Designing a minibinder against the bacterial mercuric resistance operon regulatory protein

Target sequence: MSRSPRDDRRRGHDADGADAPYTIGTLARAAGVHVETVRYYQRIGLIAEPPRPPGGVRHYAPEIAERIRFIKRAQRLGFTLHEIAELLDLGDGRCADVRRRAEARRDQITAQIGDLRSMRDALEGLIRACRTGRRRHCPIVQNLARGRPPSKDPRPS

Starting binder: GDEEDERRLRRMSFEELKRELRRLARRLRERGEGAMADMGERQARDPADARFLAKAFARALRR

Structure prediction before any mutation:
Amino acid sequence: MSRSPRDDRRRGHDADGADAPYTIGTLARAAGVHVETVRYYQRIGLIAEPPRPPGGVRHYAPEIAERIRFIKRAQRLGFTLHEIAELLDLGDGRCADVRRRAEARRDQITAQIGDLRSMRDALEGLIRACRTGRRRHCPIVQNLARGRPPSKDPRPS
Amino acid sequence: GDEEDERRLRRMSFEELKRELRRLARRLRERGEGAMADMGERQARDPADARFLAKAFARALRR
Repeated sequence: MSRSPRDDRRRGHDADGADAPYTIGTLARAAGVHVETVRYYQRIGLIAEPPRPPGGVRHYAPEIAERIRFIKRAQRLGFTLHEIAELLDLGDGRCADVRRRAEARRDQITAQIGDLRSMRDALEGLIRACRTGRRRHCPIVQNLARGRPPSKDPRPS
Repeated sequence: GDEEDERRLRRMSFEELKRELRRLARRLRERGEGAMADMGERQARDPADARFLAKAFARALRR
């Protein structure tokens, strides 16, 4: 007896080199979304809508599951739907526009990382000040109440 | 077609795009495509998305 405990063949892949198709339900499951999300992405043009054979159901190529996972990941990174459509090169091949938008988003993310690093460093300094000194008022609370960032060398008053 | 929609939508402000999207969404609901209308209106959070979705809705309505 040589059957594995689970069929290793992924749905949508065949021995003849043609991928076995998903139905909309198995596609949604493979991509980790609700069926209504698949229908929505179809209707707004982010994924292709395959033809429906007479008397049958639509079949989706396995690459569509990967595309849906890409769309979800790009949304988590803060891309808008318009930007995602351009990243997917949906029919117009404007790679230079896609590159420009990705560069702008990368620059925004880089700036955000810098800001978060500065905040982290400022907080570490205030935490250290609280740990090494016995202050009447916590400098973290005082700086937040005044709305200004902590200084690494505050002037005496 | 698509090019005519693009020219029309390009000139609209964000508020105009939201109104246009709402109008198109109502038409989609009238033909039984309420899920598309609901999801699109929730995702039209800035002018670029609103324009993209309005164009997609107009295209869907031409079918």

All structures here, and every gain, loss or tie in binding, are computed estimates rather than measurements.

1. With M39W in its third helix, the binder is predicted to bind worse than the starting design. Neither version settles into a reliable pose, so contacts cannot explain the difference. The starting design remains the running best.

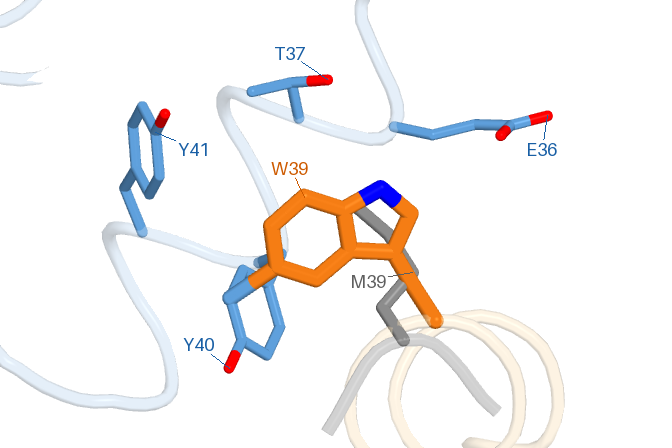
M39W near target E36, T37, Y40 and Y41, with the old side chain gray, the new one orange and target residues blue. Here and below, any dashes link polar atoms that lie close in one sampled model; the text goes by what most predictions agree on, which may be fewer bonds.

2. Introduce F52M, in the fourth helix, and the prediction is a large improvement in binding. A defined pose emerges, with the methionine against target I44, L46, L81 and H82. Its flexible chain probably fits this mostly hydrophobic patch better than a rigid ring does. This variant becomes the running best.

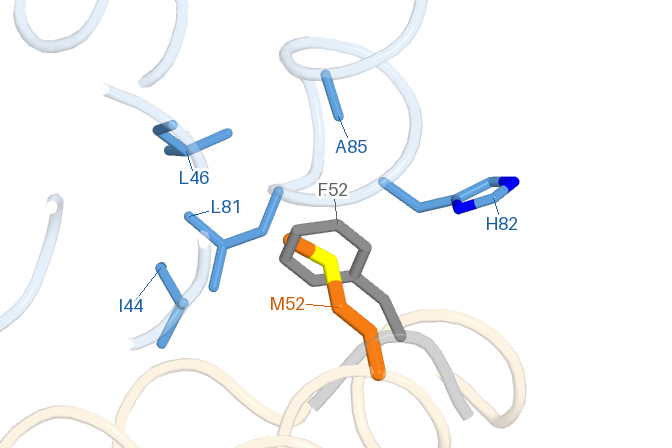
F52M with target I44, L46, L81, H82 and A85.

3. If R59W goes into the fourth helix, the running best is predicted to remain by far the better binder. The arginine only grazes target R43, yet with tryptophan the pose becomes uncertain. So slight a contact does not explain the loss.

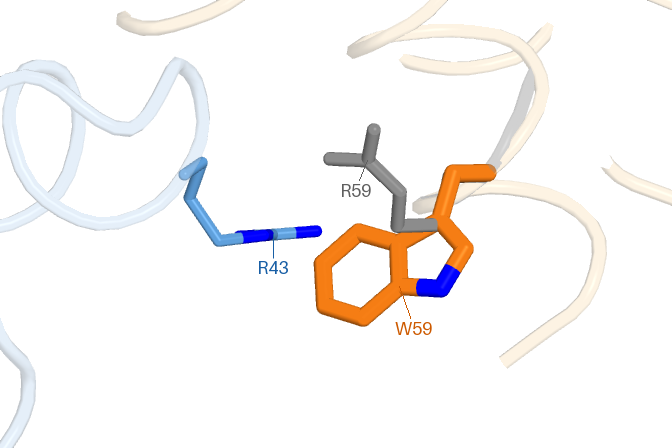
R59W, overlaid on the earlier pose, with target R43.

4. With E33D in the loop before the third helix, the binder is expected to bind about the same. Both acids form a salt bridge with target R43, suggesting that charge matters more here than length. The running best keeps E33.

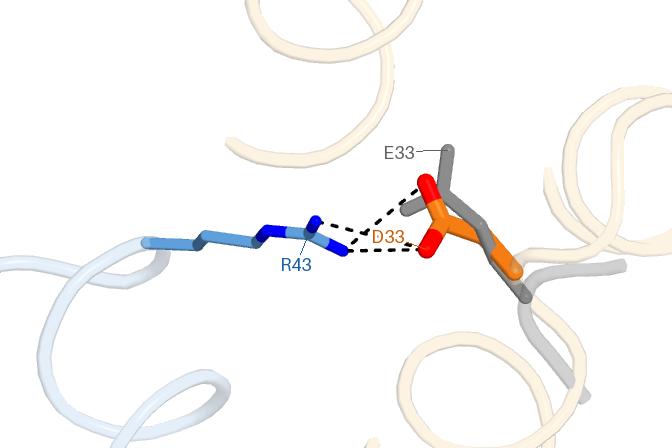
E33D with target R43.

5. Introduce Q43F+A56G and predicted binding declines steeply, leaving no reliable pose. Binder Q43, in the third helix, hydrogen-bonds to target Y40 and rests against Y40 and L81, while binder A56, in the fourth, touches target I44. Phenylalanine cannot keep that hydrogen bond, and glycine removes a methyl group and tends to weaken helices. Either replacement could be responsible, and neither is kept.

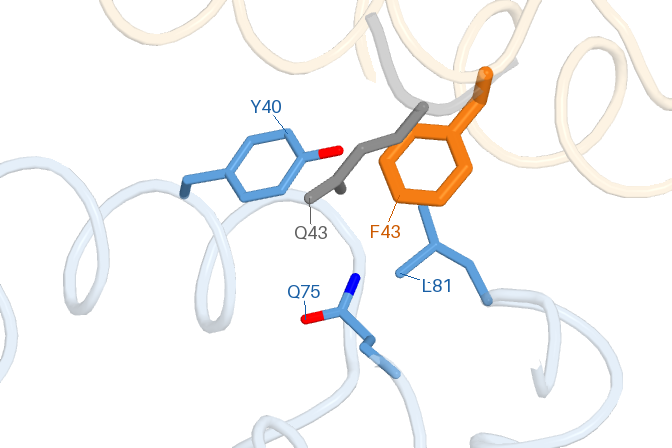
Q43F, overlaid on the earlier pose, with target Y40, Q75 and L81.

6. If M39W is made now, alongside M52, the running best is expected to outperform it by a wide margin. Binder M39 lies against target E36, T37 and Y40, and with tryptophan the pose is no longer dependable. The broad indole may not fit where a slender methionine does.

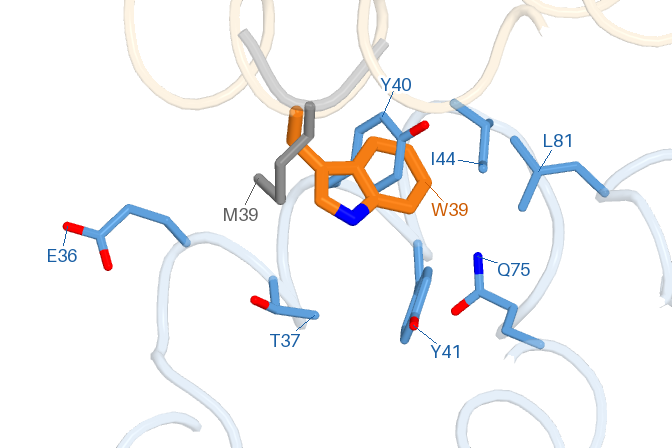
M39W, overlaid on the earlier pose, with target E36, T37, Y40, Y41, I44, Q75 and L81.

7. With M39L+D49N, the binder is predicted to bind far worse, and its placement becomes unclear. Leucine introduces a branch where methionine meets target E36, T37 and Y40. Asparagine removes the charge of D49, a fourth-helix residue that touches target T80 and L81 and hydrogen-bonds to the backbone of L81 and H82. The two effects cannot be separated, and both replacements are dropped.

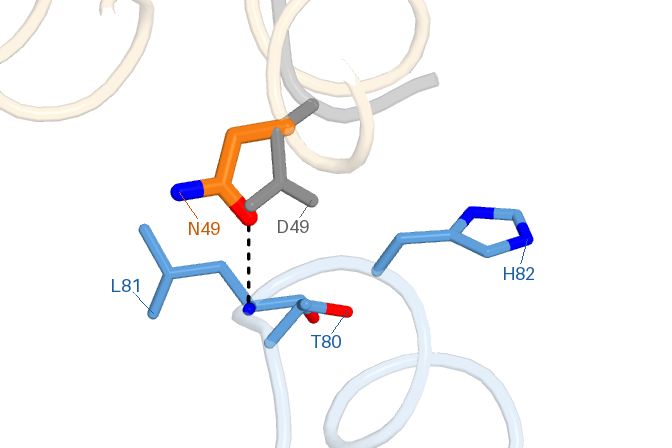
D49N with target T80, L81 and H82.

8. Introduce M39F and the model gives a large decline in binding. No clear pose survives the exchange of the methionine that lies on target E36, T37 and Y40. Taken with tryptophan and, less conclusively, leucine, this suggests that the site needs an unbranched, flexible chain as well as hydrophobicity. M39 stays.

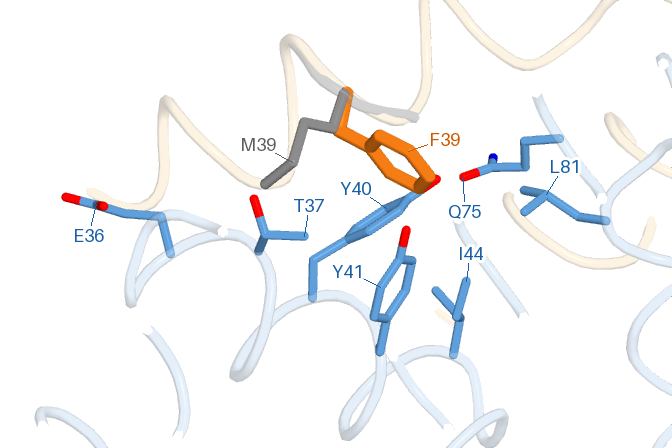
M39F, overlaid on the earlier pose, with target E36, T37, Y40, Y41, I44, Q75 and L81.

9. If L53Q goes into the fourth helix, the running best stays far ahead in predicted binding. The leucine nestles against target Y40 and L81, whereas glutamine yields no trustworthy pose. Burying a polar amide between these aromatic and aliphatic groups is probably costly.

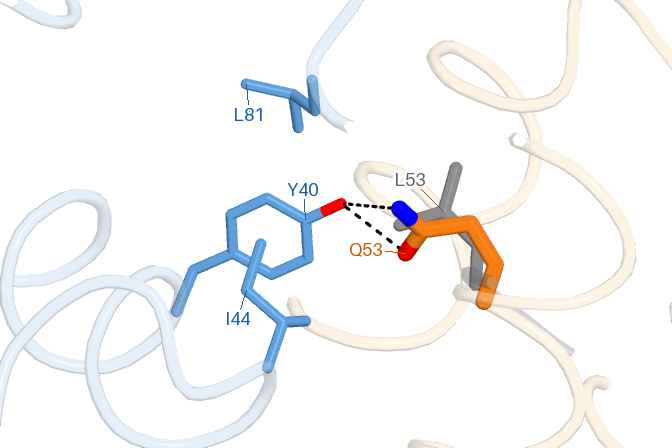
L53Q with target Y40, I44 and L81.

10. With A60S near the end of the fourth helix, the binder is predicted to bind better. Alanine only brushes target R43, but serine both touches it and hydrogen-bonds to it, a likely source of the gain. Binder M36 also picks up contacts with target R39 and Y40, although binder R31 comes near the similarly charged target R43. A60S is carried forward.

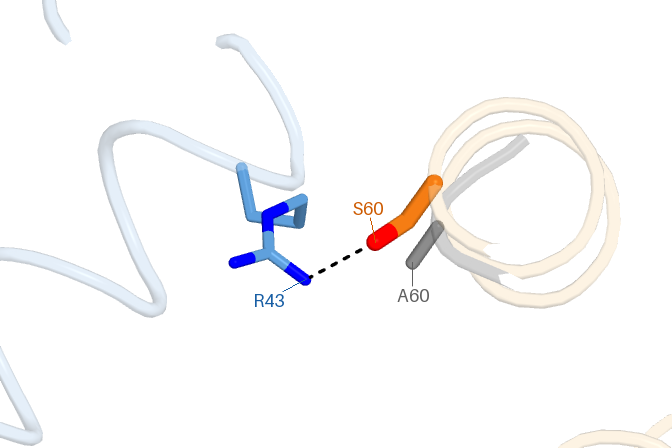
A60S with target R43.

11. Introduce E33D+R45V and computed binding falls sharply. Binder D33 keeps the salt bridge to target R43. In the loop before the fourth helix, however, R45 loses its hydrogen bond to the backbone of target F79, and valine merely skims target T80. Binder M36 loses its contacts with target R39 and Y40, while binder R31 moves away from target R43. Since E33D alone was about neutral earlier, R45V is the likelier cause. Neither is kept.

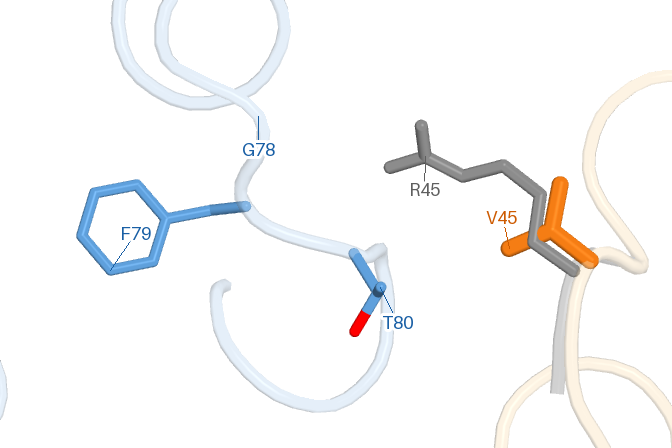
R45V with target G78, F79 and T80.

12. If L28M+D49S goes ahead, the running best is predicted to be outperformed. Binder position 28, in the second helix, has only marginal contact with target R43 before and after. Serine 49 keeps the hydrogen bonding to the backbone of target L81 and H82 but gives up aspartate's packing against T80 and L81. Meanwhile binder D46 reaches target T80, and binder M52 reaches target A85. The smaller serine may allow closer seating, but the credit belongs to the pair, which enters the running best.

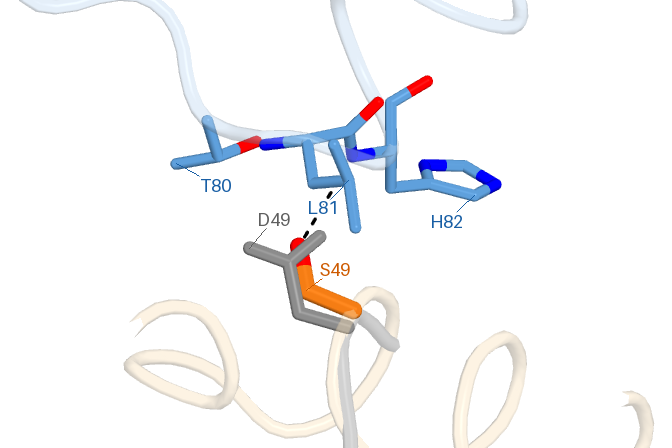
D49S with target T80, L81 and H82.

13. With S49D+S60A, which restores both original residues, the binder is expected to bind worse. Alanine 60 still touches target R43 but cannot hydrogen-bond to it. Aspartate 49 keeps the backbone bonds, packs against target T80 and L81, and adds a hydrogen bond to H82. Binder R45 also engages target F79 and T80. Against this, binder D46, M52 and L53 lose touch with target T80, A85 and I44, respectively. New polar contacts thus need not mean an overall gain, and both serines stay.

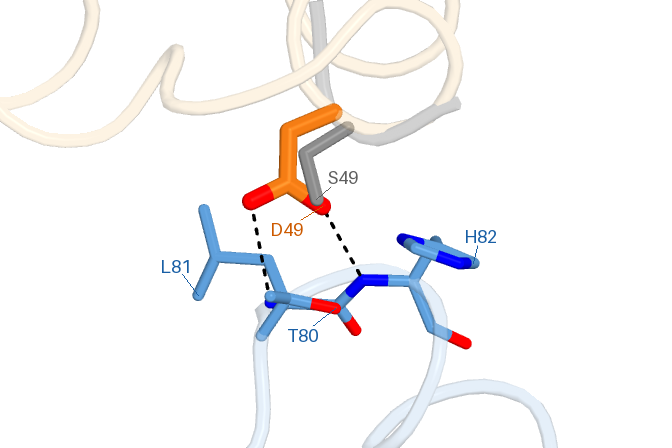
S49D with target T80, L81 and H82.

14. Introduce D46Q, in the loop before the fourth helix, and the prediction is a large drop in binding. The aspartate rests on target T80, whereas glutamine makes no lasting contact and the binder adopts a different pose. Aspartate often caps the start of a helix, so it may also shape this loop. D46 is retained.

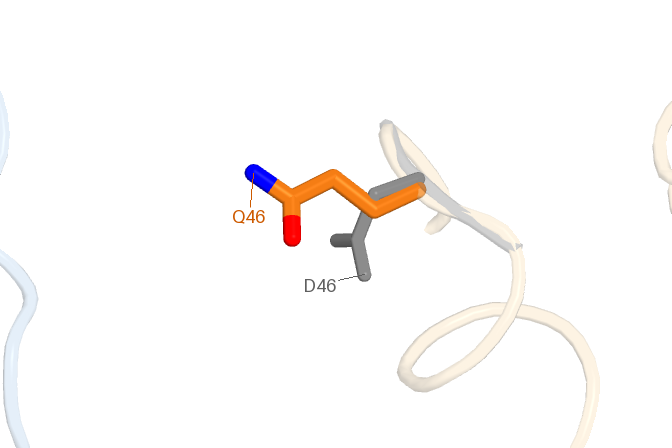
D46Q, with the old binder overlaid on the new pose and no target residue near enough to draw.

15. If S49Q goes ahead, the running best is expected to remain much the stronger binder. Serine hydrogen-bonds to the backbone of target L81 and H82, but glutamine leaves the pose unresolved. Although also polar, it is probably too long for a spot so close to the target's main chain.

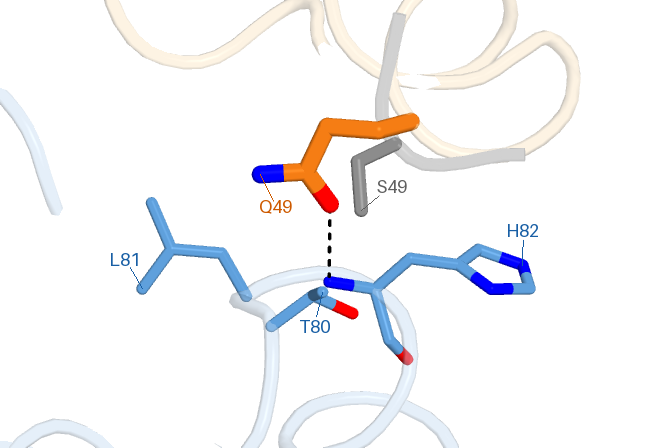
S49Q with target T80, L81 and H82.

16. With M36E+S49H, the binder is predicted to bind far worse, and no convincing pose is found. Binder M36, in the third helix, lies along target R39, Y40 and R43. Glutamate might complement the arginines, but it sacrifices nonpolar surface, while histidine may crowd the backbone of target L81 and H82 where serine bonds. The blame cannot be divided, and both are discarded.

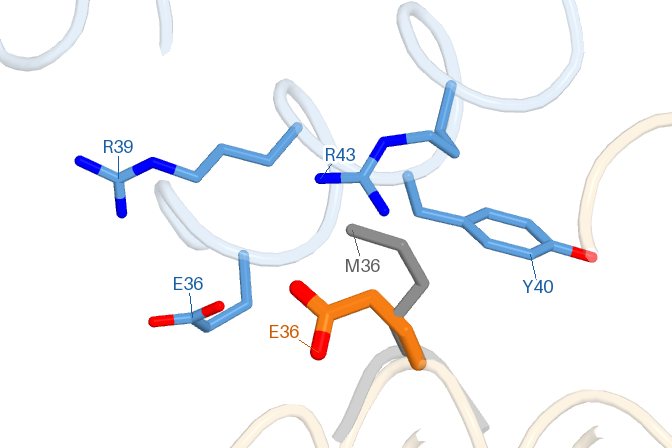
M36E, overlaid on the earlier pose, with target E36, R39, Y40 and R43.

17. Introduce L53I and there is no clear shift in predicted binding. Leucine touches target Y40, I44 and L81, while isoleucine keeps only L81. Set beside the glutamine result, this suggests that nonpolar character matters more here than exact shape. The running best keeps L53.

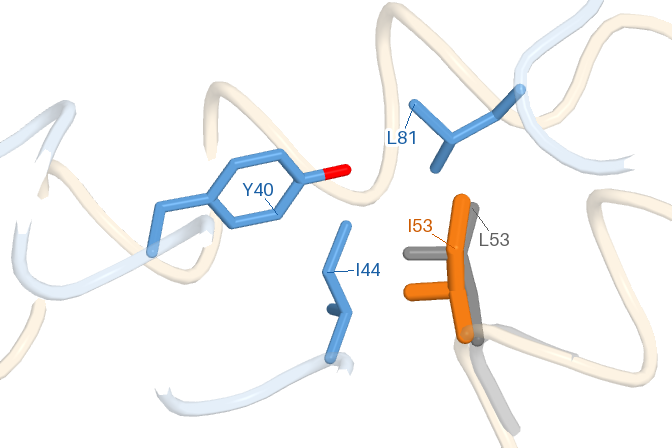
L53I with target Y40, I44 and L81.

The best design overall is variant 12, which carries L28M+D49S+F52M+A60S. It has a confidently modelled interface and is predicted to bind far better than the starting design.

Final binder: GDEEDERRLRRMSFEELKRELRRLARRMRERGEGAMADMGERQARDPASARMLAKAFARSLRR

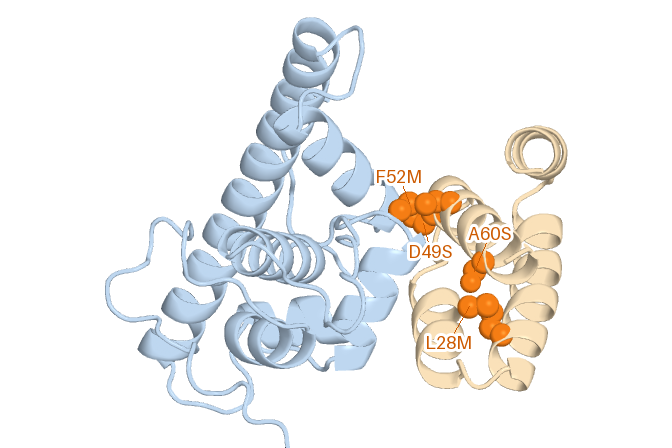
The final complex, with the target pale blue, the binder pale orange and side chains that differ from the start as orange spheres.

The predictions favor a binder that covers target Y40, I44, L46, L81 and A85 with nonpolar, nonaromatic side chains: methionine at binder position 52 and leucine or isoleucine at 53, with A56 alongside. Around target Y40 they favor flexible methionine at binder position 39, supported by M36 and a hydrogen bond from Q43, although those two were only changed in combination with other residues.

The preferred polar contacts border this patch. Target R43 is best met by an acid at binder position 33 and a serine at 60. The backbone of target L81 and H82 suits a short hydrogen-bonding residue at binder position 49, serine in the best design, with binder D46 beside target T80. The predictions argue against aromatic rings at binder positions 39 and 52, tryptophan at 59, glutamine at 46, 49 or 53 and, less certainly, valine in place of R45.